The binder covers a patch of PTS sugar transporter subunit IIA where helices bearing nonpolar and polar side chains meet the N-terminus and nearby loops. It is a helical minibinder of 66 residues.

Target sequence: MFNIIIATHGHLAGEFLRVLQSFFGQTKKVKTVELGDQGIDQFSKKVENVVEPLVDEPVIIFCDIAGGTPFNEFAKKSTAWENESYLFGGVSLPVLVETLNLRMQNKPLKDVVDKIEKMVPLTRFELKNVKGDDDE

Starting binder: MSELEKKLAETREKFIPILEKALKKFKENGKKGSNEDIEYTQRQIDALKAGKGEKLVLWLAINVFN

A model of the two together, with the target as the first chain:
Amino acid sequence: MFNIIIATHGHLAGEFLRVLQSFFGQTKKVKTVELGDQGIDQFSKKVENVVEPLVDEPVIIFCDIAGGTPFNEFAKKSTAWENESYLFGGVSLPVLVETLNLRMQNKPLKDVVDKIEKMVPLTRFELKNVKGDDDE
Amino acid sequence: MSELEKKLAETREKFIPILEKALKKFKENGKKGSNEDIEYTQRQIDALKAGKGEKLVLWLAINVFN
């Protein structure tokens, strides 16, 4: 199975992992890296510590915001990867659930990436004039 | 049995064979962390057969098998 890294401002990554555990039970090969109060230098060290043991394994990296600090620090490590690597910003719970679902089915990482890139980022439900409100 | 319970049961029946194929491929891969992948996949299959994993099964029913 490929490795998943979730990297965010604050505790978003940890909360994503907790919810994923409620869907899948115990999770495996999912790492979280959180940008907290200790600033960028400590975050950069956390990034190095997560990347180093995974350089020869396929990896997908999900960040909260494209161009944010977590995203940019992982982008700086782009030449460290010796296997497939993918970096995304704007992660959502539906994307994470689908990623784990497809990984569990033994789908190749490239096919997972192709699928999740096409997922709708937001689904709108029209709230006007729902049946009943106008008839009364 | 409610319509929701029927749909969850049907979804489990569709998904279990997919995971059994994945498990077979992990077993055939040999050495590259395959023991951990085998154990994880087997636990997921066992949970589905025991009627567990309702959140995942509901998500699959709505987004994958509908």

All structures and outcomes here come from comparing computed models, not from measurement. Each design is built on and compared with the incumbent, the best binder so far.

## Design 1: D37M

Q: Binder D37, in helix 2, hydrogen-bonds to the backbone of target M1 and forms salt bridges with K28 and K29. What does D37M do?

A: Predicted binding is greatly reduced, and the binder cannot be placed reliably. Methionine's neutral side chain probably cannot replace those polar links.

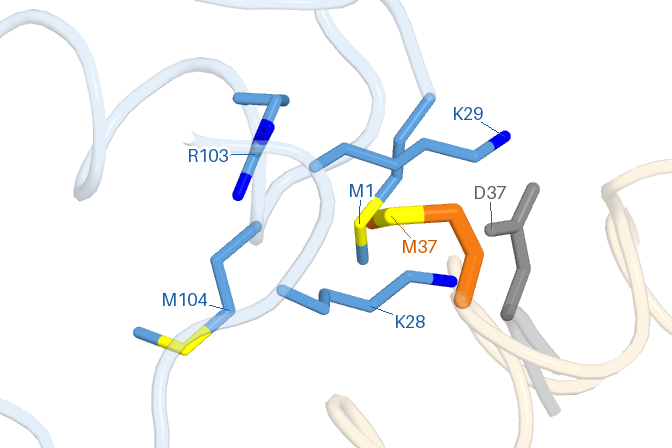
D37M overlaid on the earlier pose, with the old side chain gray, the new one orange, and target residues including M1, K28 and K29 blue. These views use one predicted model apiece and draw its polar contacts as dashes; some don't hold up in repeat predictions, and the text doesn't count them.

## Design 2: F26L

Q: Binder F26, in helix 1, rests against target M1 and N106. How does F26L fare?

A: It is predicted to bind far more weakly, with no dependable pose. The shorter, branched leucine may lack the reach this site needs.

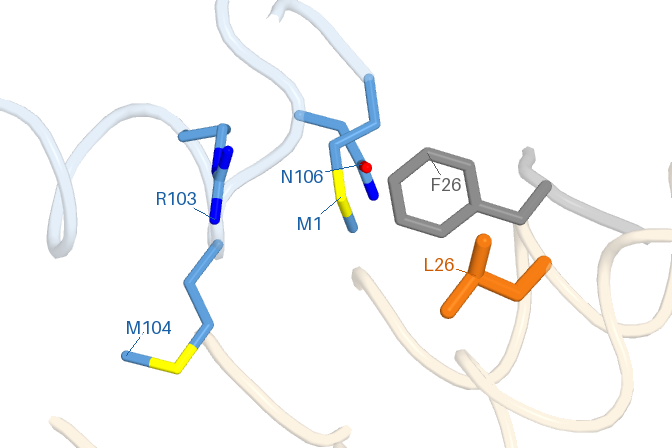
F26L beside target M1 and N106.

## Design 3: K55Q

Q: In helix 3, binder K55 hydrogen-bonds to target S22 and lies against F23. What follows from K55Q?

A: Predicted affinity is much lower, and the binder's placement becomes uncertain. Glutamine can donate hydrogen bonds too, so lysine's length or charge may matter.

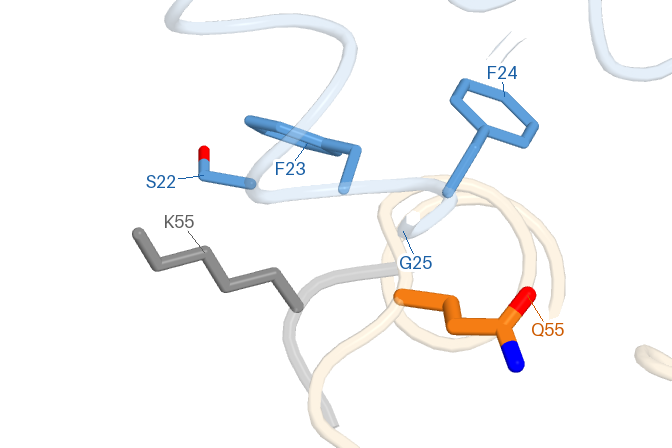
K55Q overlaid on the earlier pose, near target S22 and F23.

## Design 4: D37E

Q: D37E keeps the charge of the binder aspartate that engages target M1, K28 and K29. What happens?

A: It is predicted to destabilize the complex severely, leaving no trustworthy arrangement. An extra methylene probably moves the carboxylate out of register with its partners.

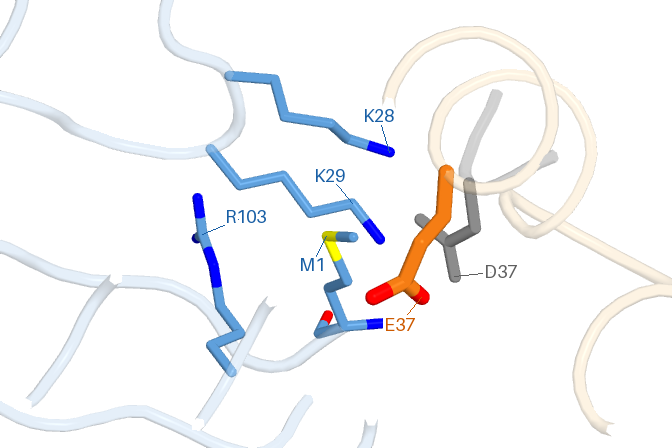
D37E overlaid on the earlier pose, near target M1, K28 and K29.

## Design 5: F15A+L60S

Q: Binder F15 (helix 1) contacts target M104 and Q105, while binder L60 (helix 3) grazes target N101. What does F15A+L60S do?

A: Predicted binding is sharply reduced, and no clear pose emerges. Losing the aromatic ring is a plausible cause, but the two effects cannot be separated.

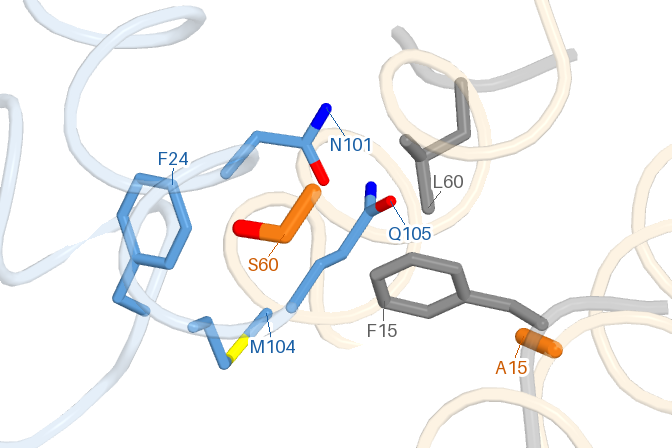
F15A+L60S overlaid on the earlier pose, near target N101, M104 and Q105.

## Design 6: K25E

Q: Binder K25, in helix 1, only brushes target N106. What comes of reversing its charge with K25E?

A: Predicted affinity is much higher, and this becomes the incumbent. E25 hydrogen-bonds to target N106, probably because a carboxylate is a good acceptor for asparagine's amide.

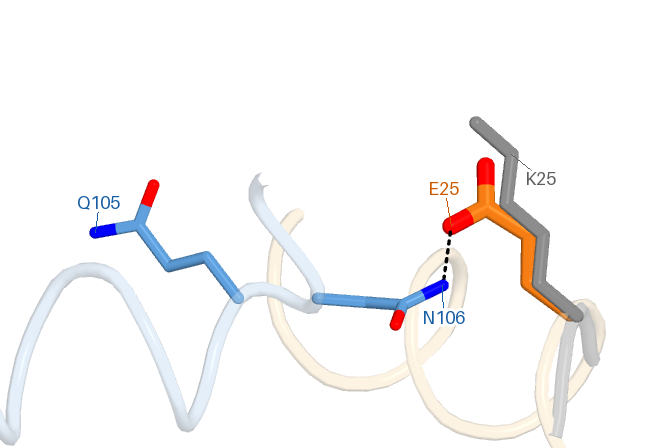
K25E beside target Q105 and N106.

## Design 7: D37I

Q: In this incumbent, binder D37 bonds to the backbone of target M1 and pairs with K29. How does D37I fare?

A: It is predicted to bind much more weakly, without a settled position. Isoleucine offers neither charge nor a side-chain acceptor, likely leaving both partners unsatisfied.

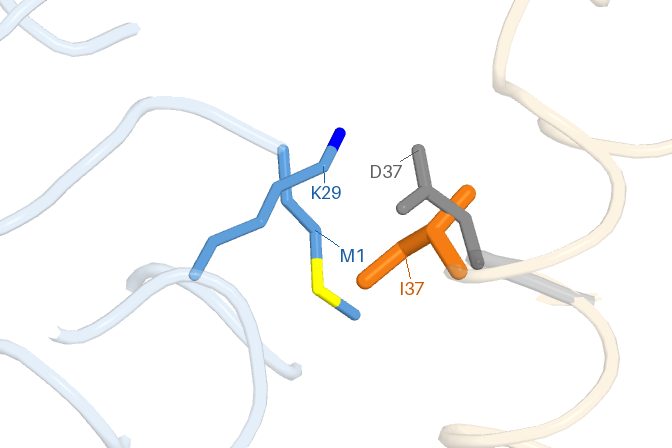
D37I overlaid on the earlier pose, near target M1 and K29.

## Design 8: F15Y

Q: The ring of binder F15 sits against target M104 and Q105. What happens when F15Y adds a hydroxyl?

A: Predicted binding is improved, and the substitution is kept. Y15 retains both contacts and hydrogen-bonds to target N101, while binder L19 gains contact with target Q105. Tyrosine seems to suit this mixed surface by adding a polar link without giving up the ring.

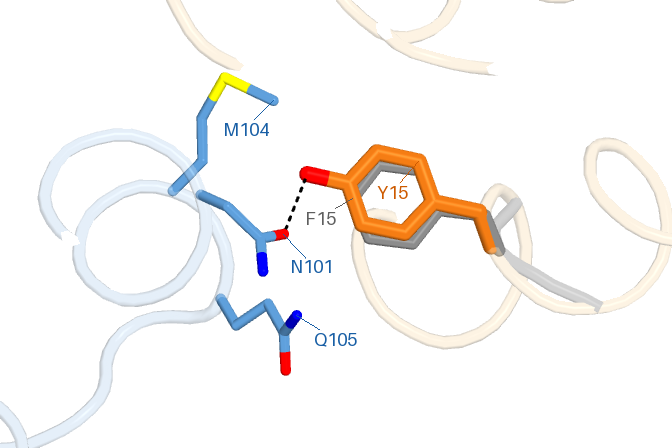
F15Y beside target N101, M104 and Q105.

## Design 9: F26M+E36D

Q: Binder F26 touches target M1 and N106, and binder E36, in helix 2, now just skims target K28. What does F26M+E36D do?

A: The pair is predicted to stabilize the complex, and both carry forward. M26 keeps contact with target N106 but loses M1, and D36 makes a backbone hydrogen bond to target K28. Flexible methionine may fit where leucine does not, but neither substitution can take sole credit.

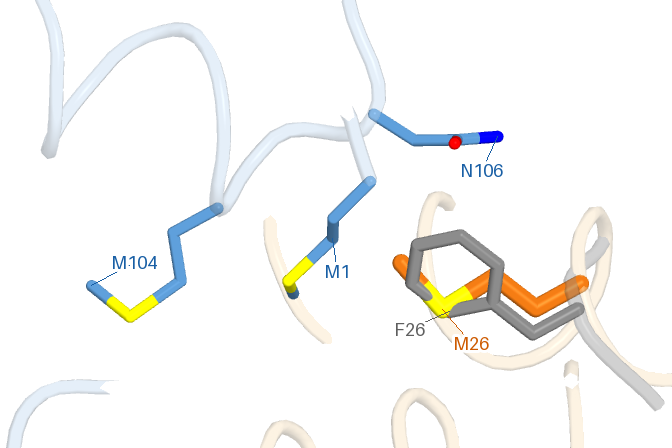
F26M beside target M1, M104 and N106.

## Design 10: V64H

Q: Binder V64, in helix 3, has marginal contact with target E98 and N101. What is the effect of V64H?

A: Predicted binding is essentially unchanged, so the incumbent stays. H64 hydrogen-bonds to target E98, a gain perhaps offset by the cost of displacing water.

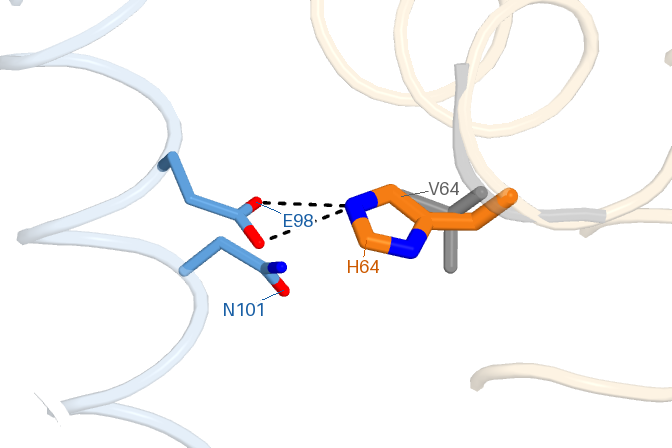
V64H beside target E98 and N101.

## Design 11: R43H

Q: Binder R43, in helix 2, hydrogen-bonds to target Q26. How does R43H compare?

A: Predicted affinity is about the same, and R43 is retained. Histidine scarcely reaches target Q26, suggesting that the lost bond contributes little.

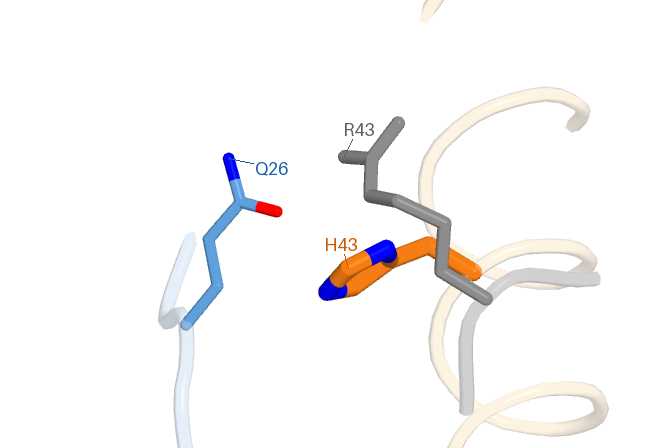
R43H beside target Q26.

## Design 12: Y40W+R43T

Q: Binder Y40, in helix 2, lies across target M1, Q26, T27 and K28 and hydrogen-bonds to the Q26 backbone. Binder R43 also bonds to that glutamine. What does Y40W+R43T do?

A: Predicted binding is reduced. W40 keeps the backbone bond but trades packing against target Q26 and T27 for M104. T43 has no stable contact, and binder M26 gains target M1. Since R43H changes little, the bulkier ring may be responsible, though it is not tested alone.

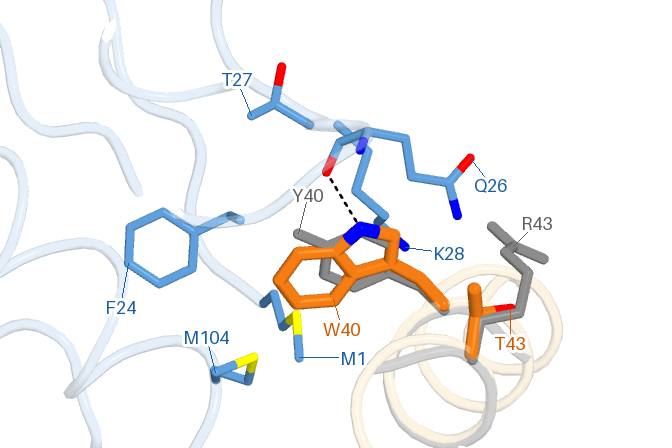
Y40W+R43T beside target M1, Q26, T27, K28 and M104.

## Design 13: A22R

Q: Binder A22, in helix 1, sits against target Q105. What follows from A22R?

A: The design is predicted to bind far more weakly, and its docking is unresolved. Arginine is probably too large for the space that alanine occupies.

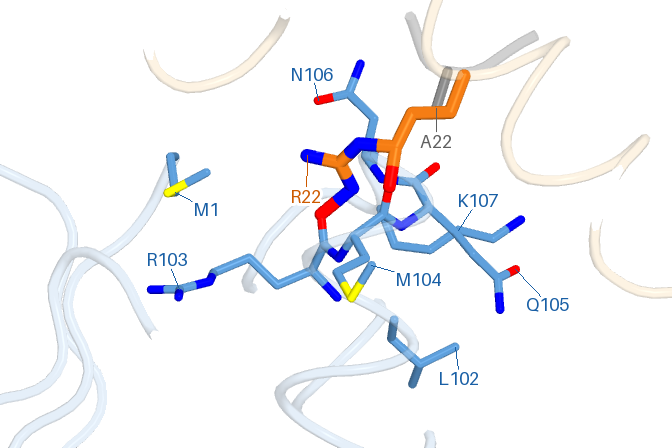
A22R beside target M104, Q105 and N106.

## Design 14: Y40Q

Q: Binder Y40 spans target M1 and the loop from Q26 to K28. How does Y40Q fare?

A: Predicted affinity is lower. Q40 only grazes that loop and target R103 and M104. Binder M26 and D36 gain packing, but E25 and D36 lose their hydrogen bonds, and Y15 loses target M104. Tyrosine's flat ring may help seat the whole binder.

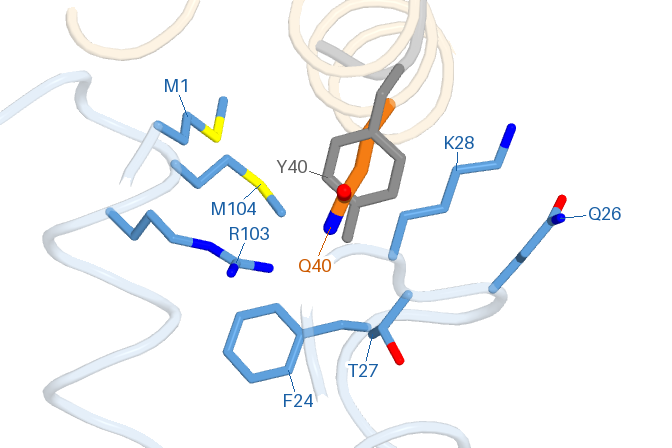
Y40Q beside target M1, Q26, T27 and K28.

## Design 15: D37Q

Q: Binder D37 links the backbone of target M1 with K28 and K29. What happens with an amide here, in D37Q?

A: It is predicted to destabilize the complex greatly. Q37 still touches target M1, but the hydrogen bond and salt bridges disappear. Binder R43 comes close to the like-charged target K28, and some helix 1 contacts with target Q105 and N106 are lost. Together, the variants here suggest that both aspartate's charge and its short length matter.

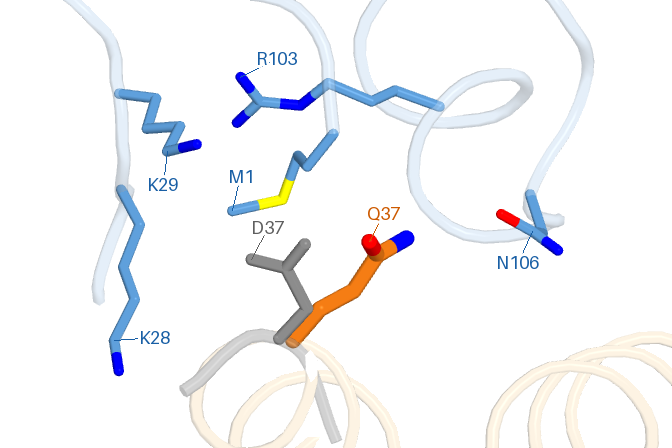
D37Q beside target M1, K28 and K29.

## Design 16: K31E+Q44H

Q: Binder K31, in a loop, has no lasting target contact. Binder Q44, in helix 2, hydrogen-bonds to the backbone of target F24 and touches M104. What does K31E+Q44H do?

A: Predicted binding is about unchanged, and neither substitution is kept. E31 remains unengaged, while H44 loses the bond but rests against target F24 and M104. That methionine gains binder Y40 and T41 as neighbours and loses Y15, so the changes may cancel.

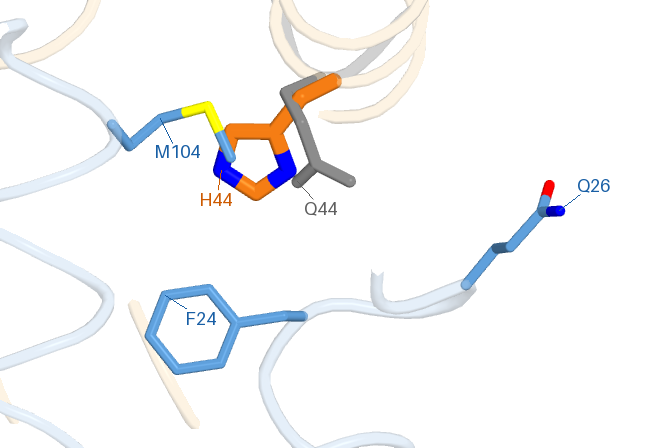
Q44H beside target F24, Q26 and M104.

## What the target wants

The best design overall is design 9, carrying F15Y+K25E+F26M+E36D. It is predicted to bind far more tightly than the start, with a confidently modelled interface.

Final binder: MSELEKKLAETREKYIPILEKALKEMKENGKKGSNDDIEYTQRQIDALKAGKGEKLVLWLAINVFN

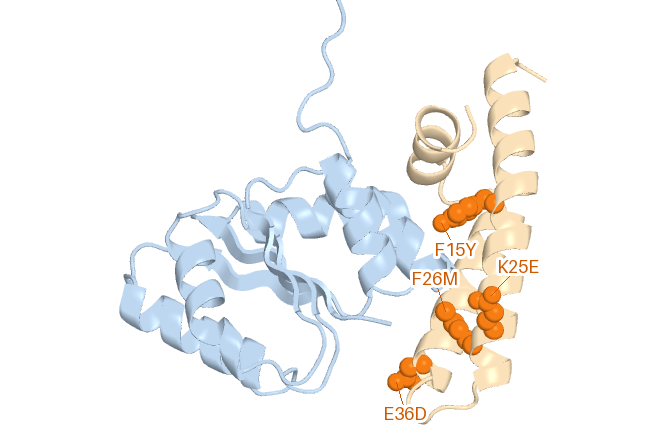
The final complex, with the target pale blue, the binder pale orange, and side chains that differ from the start as orange spheres.

On binder helix 1, the predictions favor tyrosine at 15 and glutamate at 25, which hydrogen-bond to target N101 and N106, and a small residue at 22 beside nonpolar I18 and L19. Binder M26 and D36 are supported only as a pair.

On helix 2, they favor aspartate at 37, facing the target's N-terminus and lysines, and tyrosine at 40 across the adjoining loop. On helix 3, they favor lysine at 55, while L56 and W59, never varied, cover target F23, F24 and V97. Binder positions 31, 43, 44 and 64 appear more tolerant.

The predictions argue against replacing binder D37, even with glutamate, and against arginine at 22, leucine at 26, or glutamine at 40 or 55.